# A nanobody interface with the bacterial S23 ribosomal protein

The target is the bacterial S23 ribosomal protein.

Target sequence: MTEVNLGINSFRDLKVWQNGLIIAHEIYLLTKKLPREEVFGLSSQMRRAAVSVPSNIAEGRSRGSRKDFSQFLHIAIGSLSELETQLLLLEMIYPEIKVGDIMKMINEEQKMLAGLLRSMKNPVSPKTQIPASP

Starting nanobody, numbered sequentially along the chain: QVQLVESGGGLVRTGGSLRLSCAASGSISSRNVMKWYRQAPGLQREWIATIVSEELTMYASSVEGRFTGSRENEETVYLYLNNLEPEDTAVYYCEVNFIETQESYWGQGTQVTVSS

Backbone model:
Amino acid sequence: MTEVNLGINSFRDLKVWQNGLIIAHEIYLLTKKLPREEVFGLSSQMRRAAVSVPSNIAEGRSRGSRKDFSQFLHIAIGSLSELETQLLLLEMIYPEIKVGDIMKMINEEQKMLAGLLRSMKNPVSPKTQIPASP
Amino acid sequence: QVQLVESGGGLVRTGGSLRLSCAASGSISSRNVMKWYRQAPGLQREWIATIVSEELTMYASSVEGRFTGSRENEETVYLYLNNLEPEDTAVYYCEVNFIETQESYWGQGTQVTVSS
Repeated sequence: MTEVNLGINSFRDLKVWQNGLIIAHEIYLLTKKLPREEVFGLSSQMRRAAVSVPSNIAEGRSRGSRKDFSQFLHIAIGSLSELETQLLLLEMIYPEIKVGDIMKMINEEQKMLAGLLRSMKNPVSPKTQIPASP
Repeated sequence: QVQLVESGGGLVRTGGSLRLSCAASGSISSRNVMKWYRQAPGLQREWIATIVSEELTMYASSVEGRFTGSRENEETVYLYLNNLEPEDTAVYYCEVNFIETQESYWGQGTQVTVSS
């Protein structure tokens, strides 16, 4: 039986998924700078939120319907908002830890996810079924 | 001990192109992430690109579509700067983060100047 997943791992071609994975990696690096008392505090919470972003994008894409994909994209956006909040709190408590670069990455991902959601609500010409990038 | 050297900067007219390179000198045998930053005069250094692999890159919106990163190997990445504008004038820096050791190294920077 020939597999018709010629787009095998189709979520892996999505720019929003790729960015999500990069952001999660950056959060792991950032949270290593936190003191040990945060291992079960901010470090754990931020890593969980960060992993949730690419995970939900992948799950939504894999379910195969636009409605399901849209719902999981909203969950991913929620996780980015959680991360943004946690980074602002981290900056207040640990001002020596610079969050500007990762905050910019999160904002870029938020913009891209919002654009993807808009493109899914407005079915366009047949040649524009668009994942997040070329 | 790892040292990074950026090169390829220079003076270019608006609309022009440059290729920046970031090359590690020393032994690099482990996985790493290379990043590009720039700092315009009087401004804070800003992140513009992260290059994990040939297929896994992220760009700031200010440069997306105009700048393209590629990785030649574990020791060398490129940043292609196209359709340059005067506001792209800055010192461009690369940074490498080693995944296993969590160590980070920076280059000295290369100047890019875009004239009208």

All structures and binding effects described here are computed, and none is measured experimentally.

## The CDR2 and CDR3 contacts

With the binder mutations M58L+I99N, the predicted complex seems far more loosely bound than the starting design, which serves as the baseline. M58, in CDR2, originally rests against the target's N19, I22, I23 and M105, while I99, in CDR3, only grazes target H25. The mutant cannot be placed reliably on the target, so its contacts are unknown, and this pair alone cannot show which mutation is responsible.

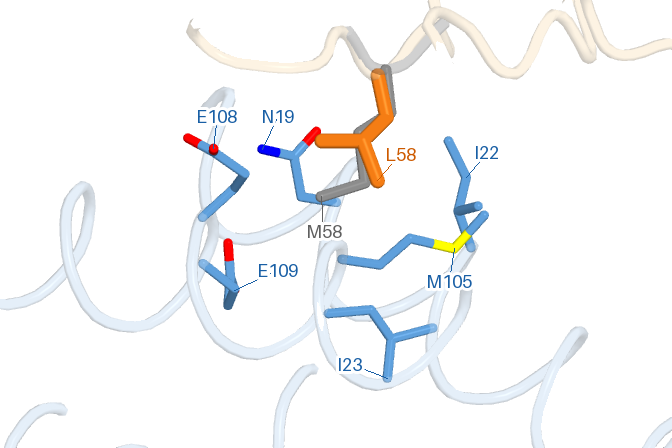
M58L beside target N19, I22, I23, M105, E108 and E109, with the old side chain in gray, the new one in orange and target residues in blue. In every panel, a dashed line is a polar contact in that particular model; the text follows the consensus of the predictions, so the two can differ.

The I99N mutant's predicted engagement with the target likely remains steady. In place of a faint contact with target H25, the asparagine meets target L29 and forms a backbone hydrogen bond to target K32. The baseline is unchanged, but the tolerance of I99N alone points to M58L as the likely problem in the preceding pair.

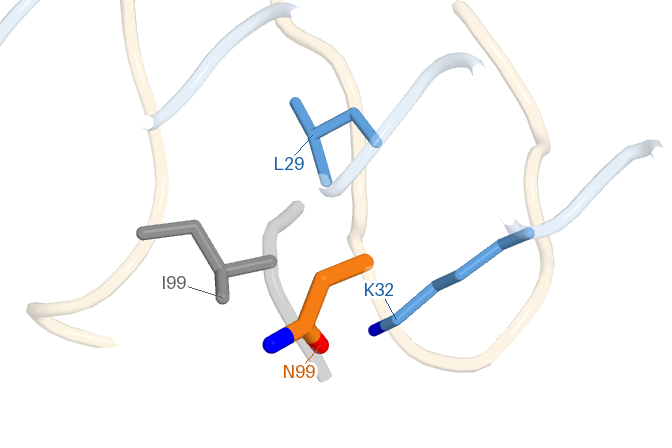
I99N with target L29 and K32, the old binder superimposed on the new pose.

Computed against the baseline, E55Y+M58I is strongly negative for binding. Binder E55, in CDR2, has only a marginal contact with target Q18, whereas M58 spans a largely hydrophobic patch. No dependable pose emerges for the mutant. A branched isoleucine may fit that patch poorly, although the tyrosine's effect cannot be separated here.

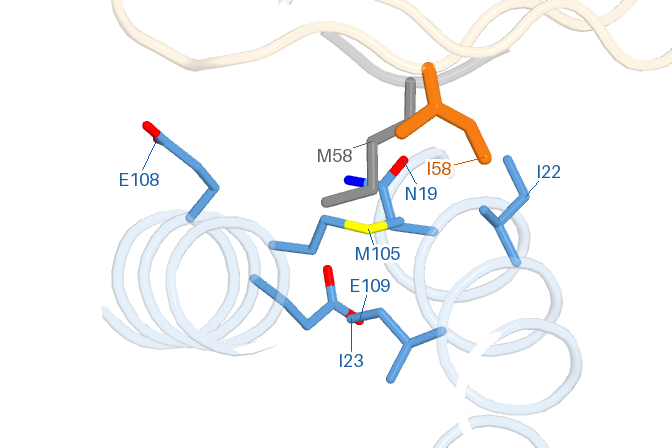
M58I superimposed on the baseline pose, with target N19, I22, I23, M105, E108 and E109.

The predicted outcome of L56V is a loss of binding to the target. Valine at this CDR2 position still contacts target Q18 and I22, and binder E55 even gains a backbone hydrogen bond to Q18. The contacts do not explain the loss, though a shorter side chain may cover the helix surface less fully.

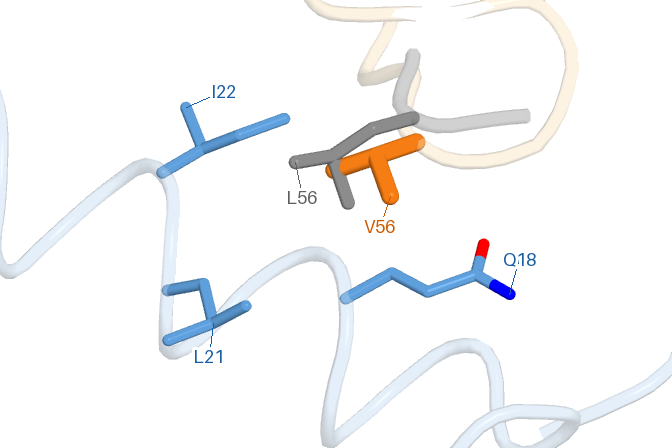
L56V beside target Q18, L21 and I22.

Should M58W+Q102W be made, recognition of the target is expected to deteriorate sharply. The mutations replace the methionine lying on target I22, I23 and M105, and a CDR3 glutamine lying against target K32. Again the mutant has no trustworthy pose. Either bulky ring could be at fault, but every poorly placed mutant so far lacks M58.

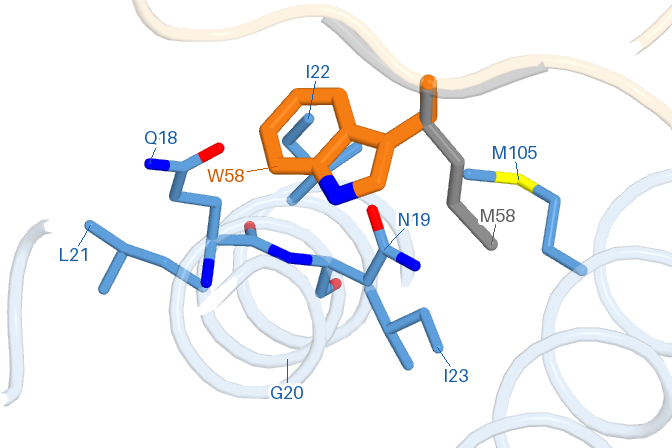
M58W superimposed on the baseline pose, with target Q18, N19, G20, L21, I22, I23 and M105.

## CDR1 and CDR3 along target H25 to K32

V33D is, by prediction, probably a wash. The CDR1 valine only brushes target H25, whereas aspartate forms a hydrogen bond to it but also brings a negative charge close to target E26. Elsewhere, binder W47 loses contact with target D101, and binder T57 loses a hydrogen bond to target K15. The gain and the costs plausibly cancel, and the starting design remains the baseline.

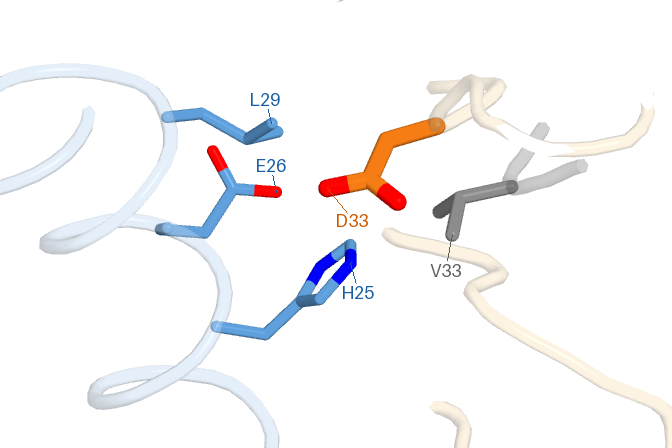
V33D beside target H25, E26 and L29.

With Q102A, the modelled complex seems more tightly bound, and this mutant becomes the baseline. Alanine keeps the contact that glutamine makes with target K32, while binder T57 loses a hydrogen bond to target K15. These contacts do not account for the gain. One possibility is that a small side chain lets CDR3 settle against the helix without immobilizing a flexible glutamine.

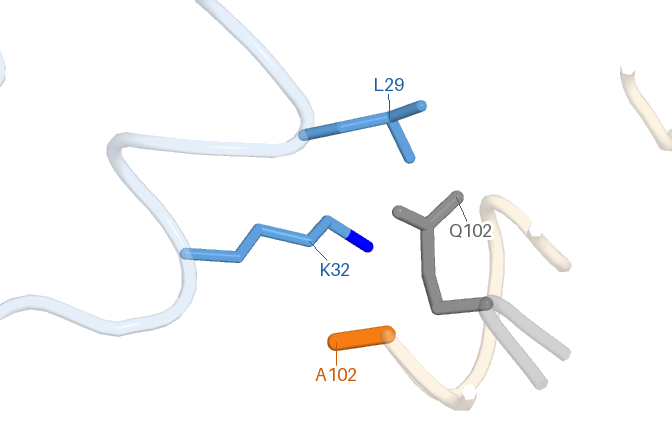
Q102A beside target L29 and K32.

The E100R mutant's predicted engagement with the target likely fades substantially, and the mutation is dropped. The CDR3 glutamate lies at the edge of contact with target K32, and the arginine mutant forms a backbone hydrogen bond to that residue. Such a bond needs no particular side chain. The loss more plausibly reflects the charge reversal, which puts a positive group near a lysine.

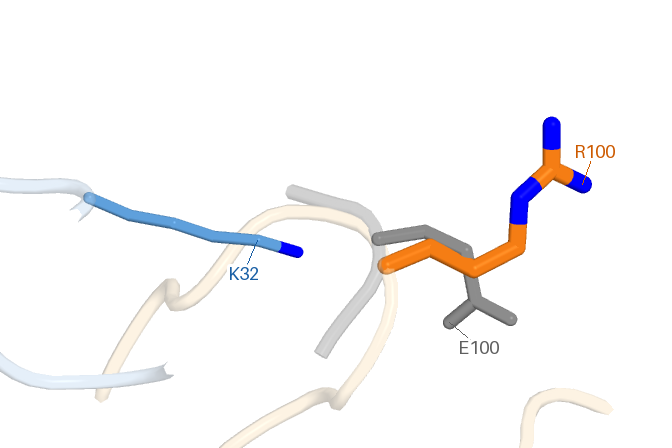
E100R beside target K32.

Computed against the baseline that now carries Q102A, I99N is positive for binding and is carried forward. Here I99 already contacts target L29 and bonds through the backbone to target K32. Asparagine keeps that bond and adds a hydrogen bond to target H25, while the L29 contact passes to binder A102. The H25 bond, absent when I99N is made in the starting design, may explain why the same mutation helps only in this setting.

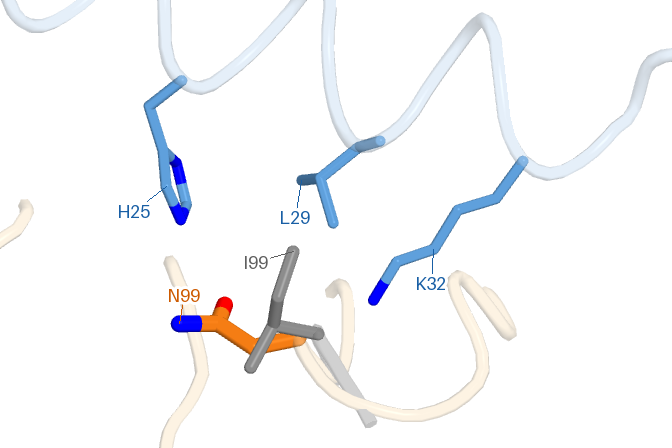
I99N beside target H25, L29 and K32.

## CDR2 and the surrounding surface

The predicted outcome of M58I alone is a large loss of binding. Isoleucine contacts target Q18 and I22 but gives up N19, I23 and M105, and the binder shifts. The framework loses the salt bridge from E46 to target K104, along with W47's contacts to target D101 and K104. New contacts from binder W47, L56 and Y59 to target I22, W17 and K15, respectively, do not compensate. Methionine's long, flexible, unbranched side chain appears to hold the pose in register, which would fit the results with leucine and tryptophan as well.

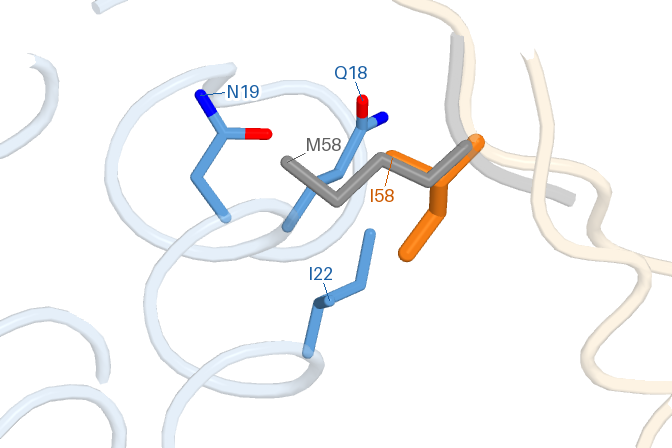
M58I with target Q18, N19 and I22, the old binder superimposed on the new pose.

Should E55G be made, recognition of the target is expected to continue essentially unaltered. Glutamate and glycine both have only a glancing contact with target Q18, so this side chain appears to contribute little. The baseline keeps E55.

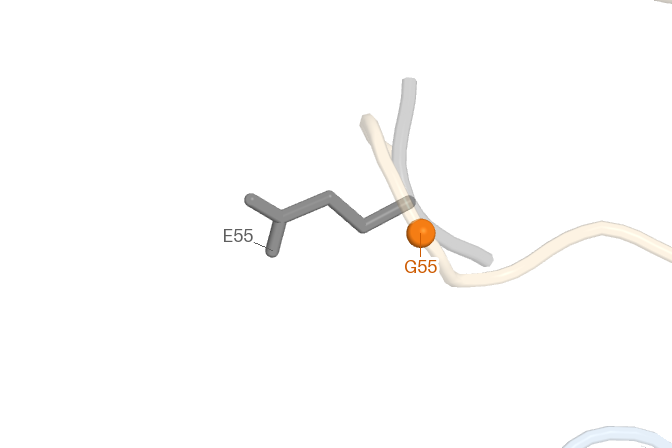
E55G, with no target residue near enough to be drawn.

T57I+N97T is predicted to be a probable improvement, and the pair joins the baseline. In CDR2, position 57 exchanges a backbone hydrogen bond to target K15 for light contacts with K15, N19 and I22. In CDR3, position 97 eases away from target L29. Elsewhere, binder Y37 gains a hydrogen bond to target D101, T50 reaches target M105 and N99 meets target L29, while W47 loses D101 and A102 loses L29. The benefit may come from this wider resettling, and neither mutation can be credited alone.

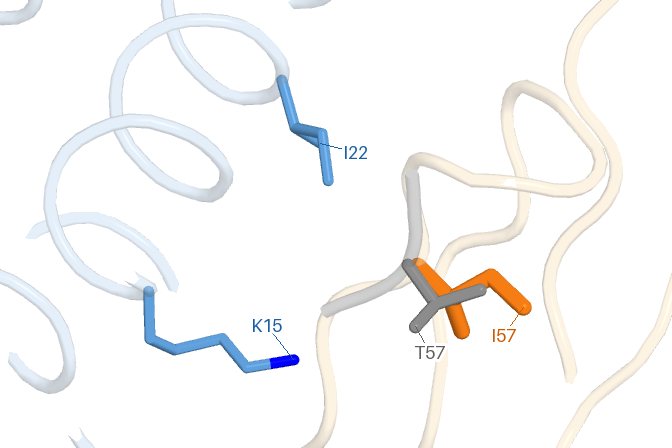
T57I beside target K15 and I22.

With L56K, the computed complex seems much more loosely bound. In the current baseline, L56 lies across target Q18, L21 and I22, whereas lysine retains only I22. A charged side chain is probably a poor cover for this mostly nonpolar surface.

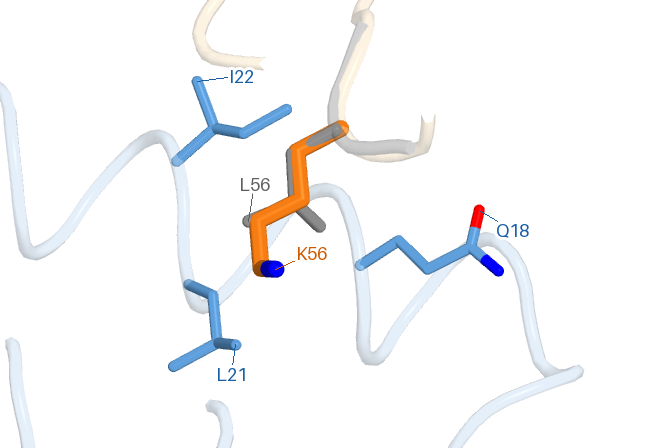
L56K beside target Q18, L21 and I22.

The V33L+I57W mutant's predicted engagement with the target likely fades sharply. Leucine extends position 33's contact from target H25 to E26 and L29 as well. Tryptophan, like isoleucine, merely skims target K15, N19 and I22, and binder T50 loses target M105. The added bulk may unsettle the fit, perhaps near the salt bridge between binder K35 and target E26, but the two mutations cannot be judged separately.

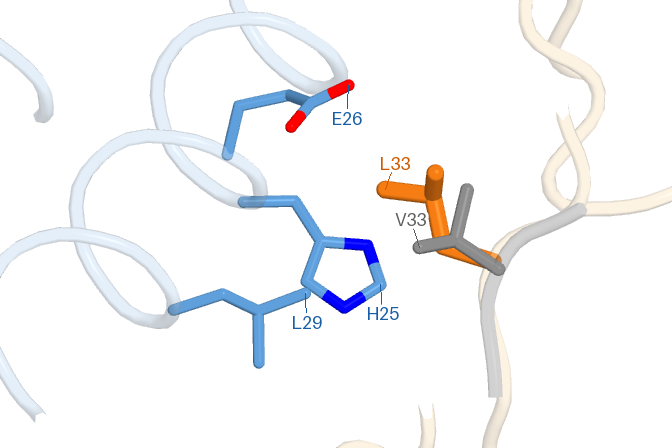
V33L beside target H25, E26 and L29.

Computed against the baseline, L56F is flat for binding, and leucine stays. Phenylalanine preserves the contacts with target Q18, L21 and I22 and also reaches W17. The site evidently accommodates a larger hydrophobic group, with no clear return for the extra contact.

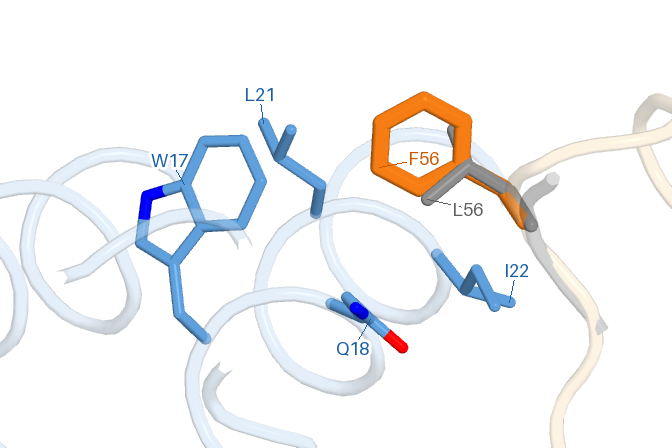
L56F beside target W17, Q18, L21 and I22.

The predicted outcome of L56I is a loss of binding, so it is not retained. Isoleucine keeps target Q18 and I22 but misses L21, and binder T50, V52 and M58 lose their contacts with target M105, I22 and I23, respectively. Like valine, isoleucine branches next to the backbone. Leucine and phenylalanine branch farther out, which may let them lie across the helix without disturbing their neighbours.

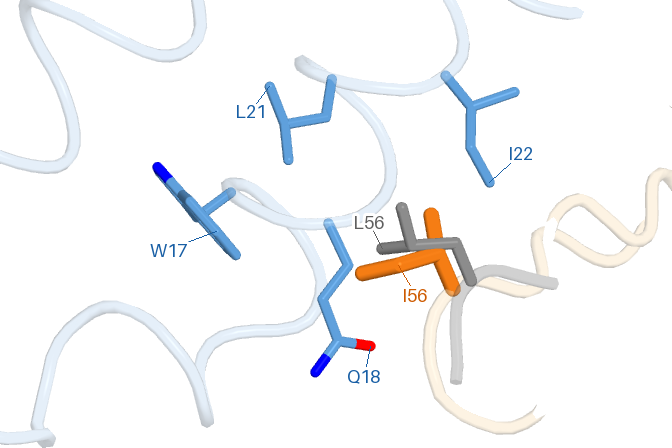
L56I beside target W17, Q18, L21 and I22.

## The interface as a whole

The best design carries T57I+N97T+I99N+Q102A. It is predicted to bind far better than the starting nanobody, and its interface is modelled with confidence.

Final sequence: QVQLVESGGGLVRTGGSLRLSCAASGSISSRNVMKWYRQAPGLQREWIATIVSEELIMYASSVEGRFTGSRENEETVYLYLNNLEPEDTAVYYCEVTFNETAESYWGQGTQVTVSS

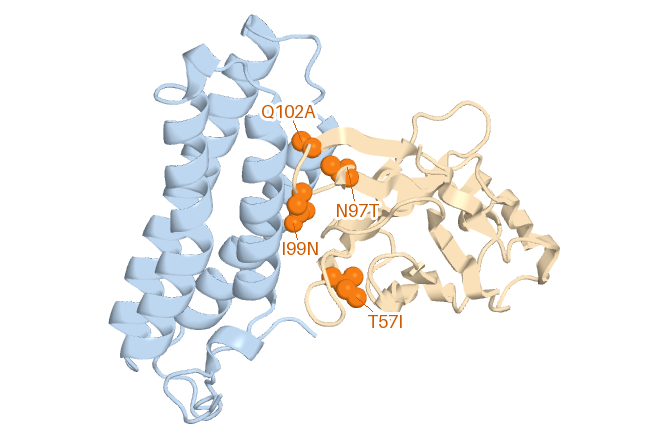
The final complex, with the target in pale blue, the binder in pale orange and side chains that differ from the start as orange spheres.

The predictions favor a hydrophobic centre over the target's L21, I22, I23 and M105, supplied by binder W47, T50, V52, L56 and M58. Position 58 appears to need methionine, since every mutant replacing it fares far worse. Position 56 suits leucine or phenylalanine, while valine, isoleucine and especially lysine are disfavored.

Polar contacts surround this centre in the final model. Binder K35 and R45 form salt bridges with target E26 and D101, respectively, Y37 forms a hydrogen bond to D101, and S61 bonds to target E108. These positions are not varied, so their individual importance is untested.

Along target H25, L29 and K32, the predictions favor a small alanine at binder position 102 and, alongside it, a hydrogen-bonding asparagine at 99. I57 and T97 are supported only as a pair, and position 55 can lose its side chain at little predicted cost. The changes to avoid are a positive arginine at 100 near target K32 and combined extra bulk at 33 and 57, both of which add contacts yet sharply weaken predicted binding.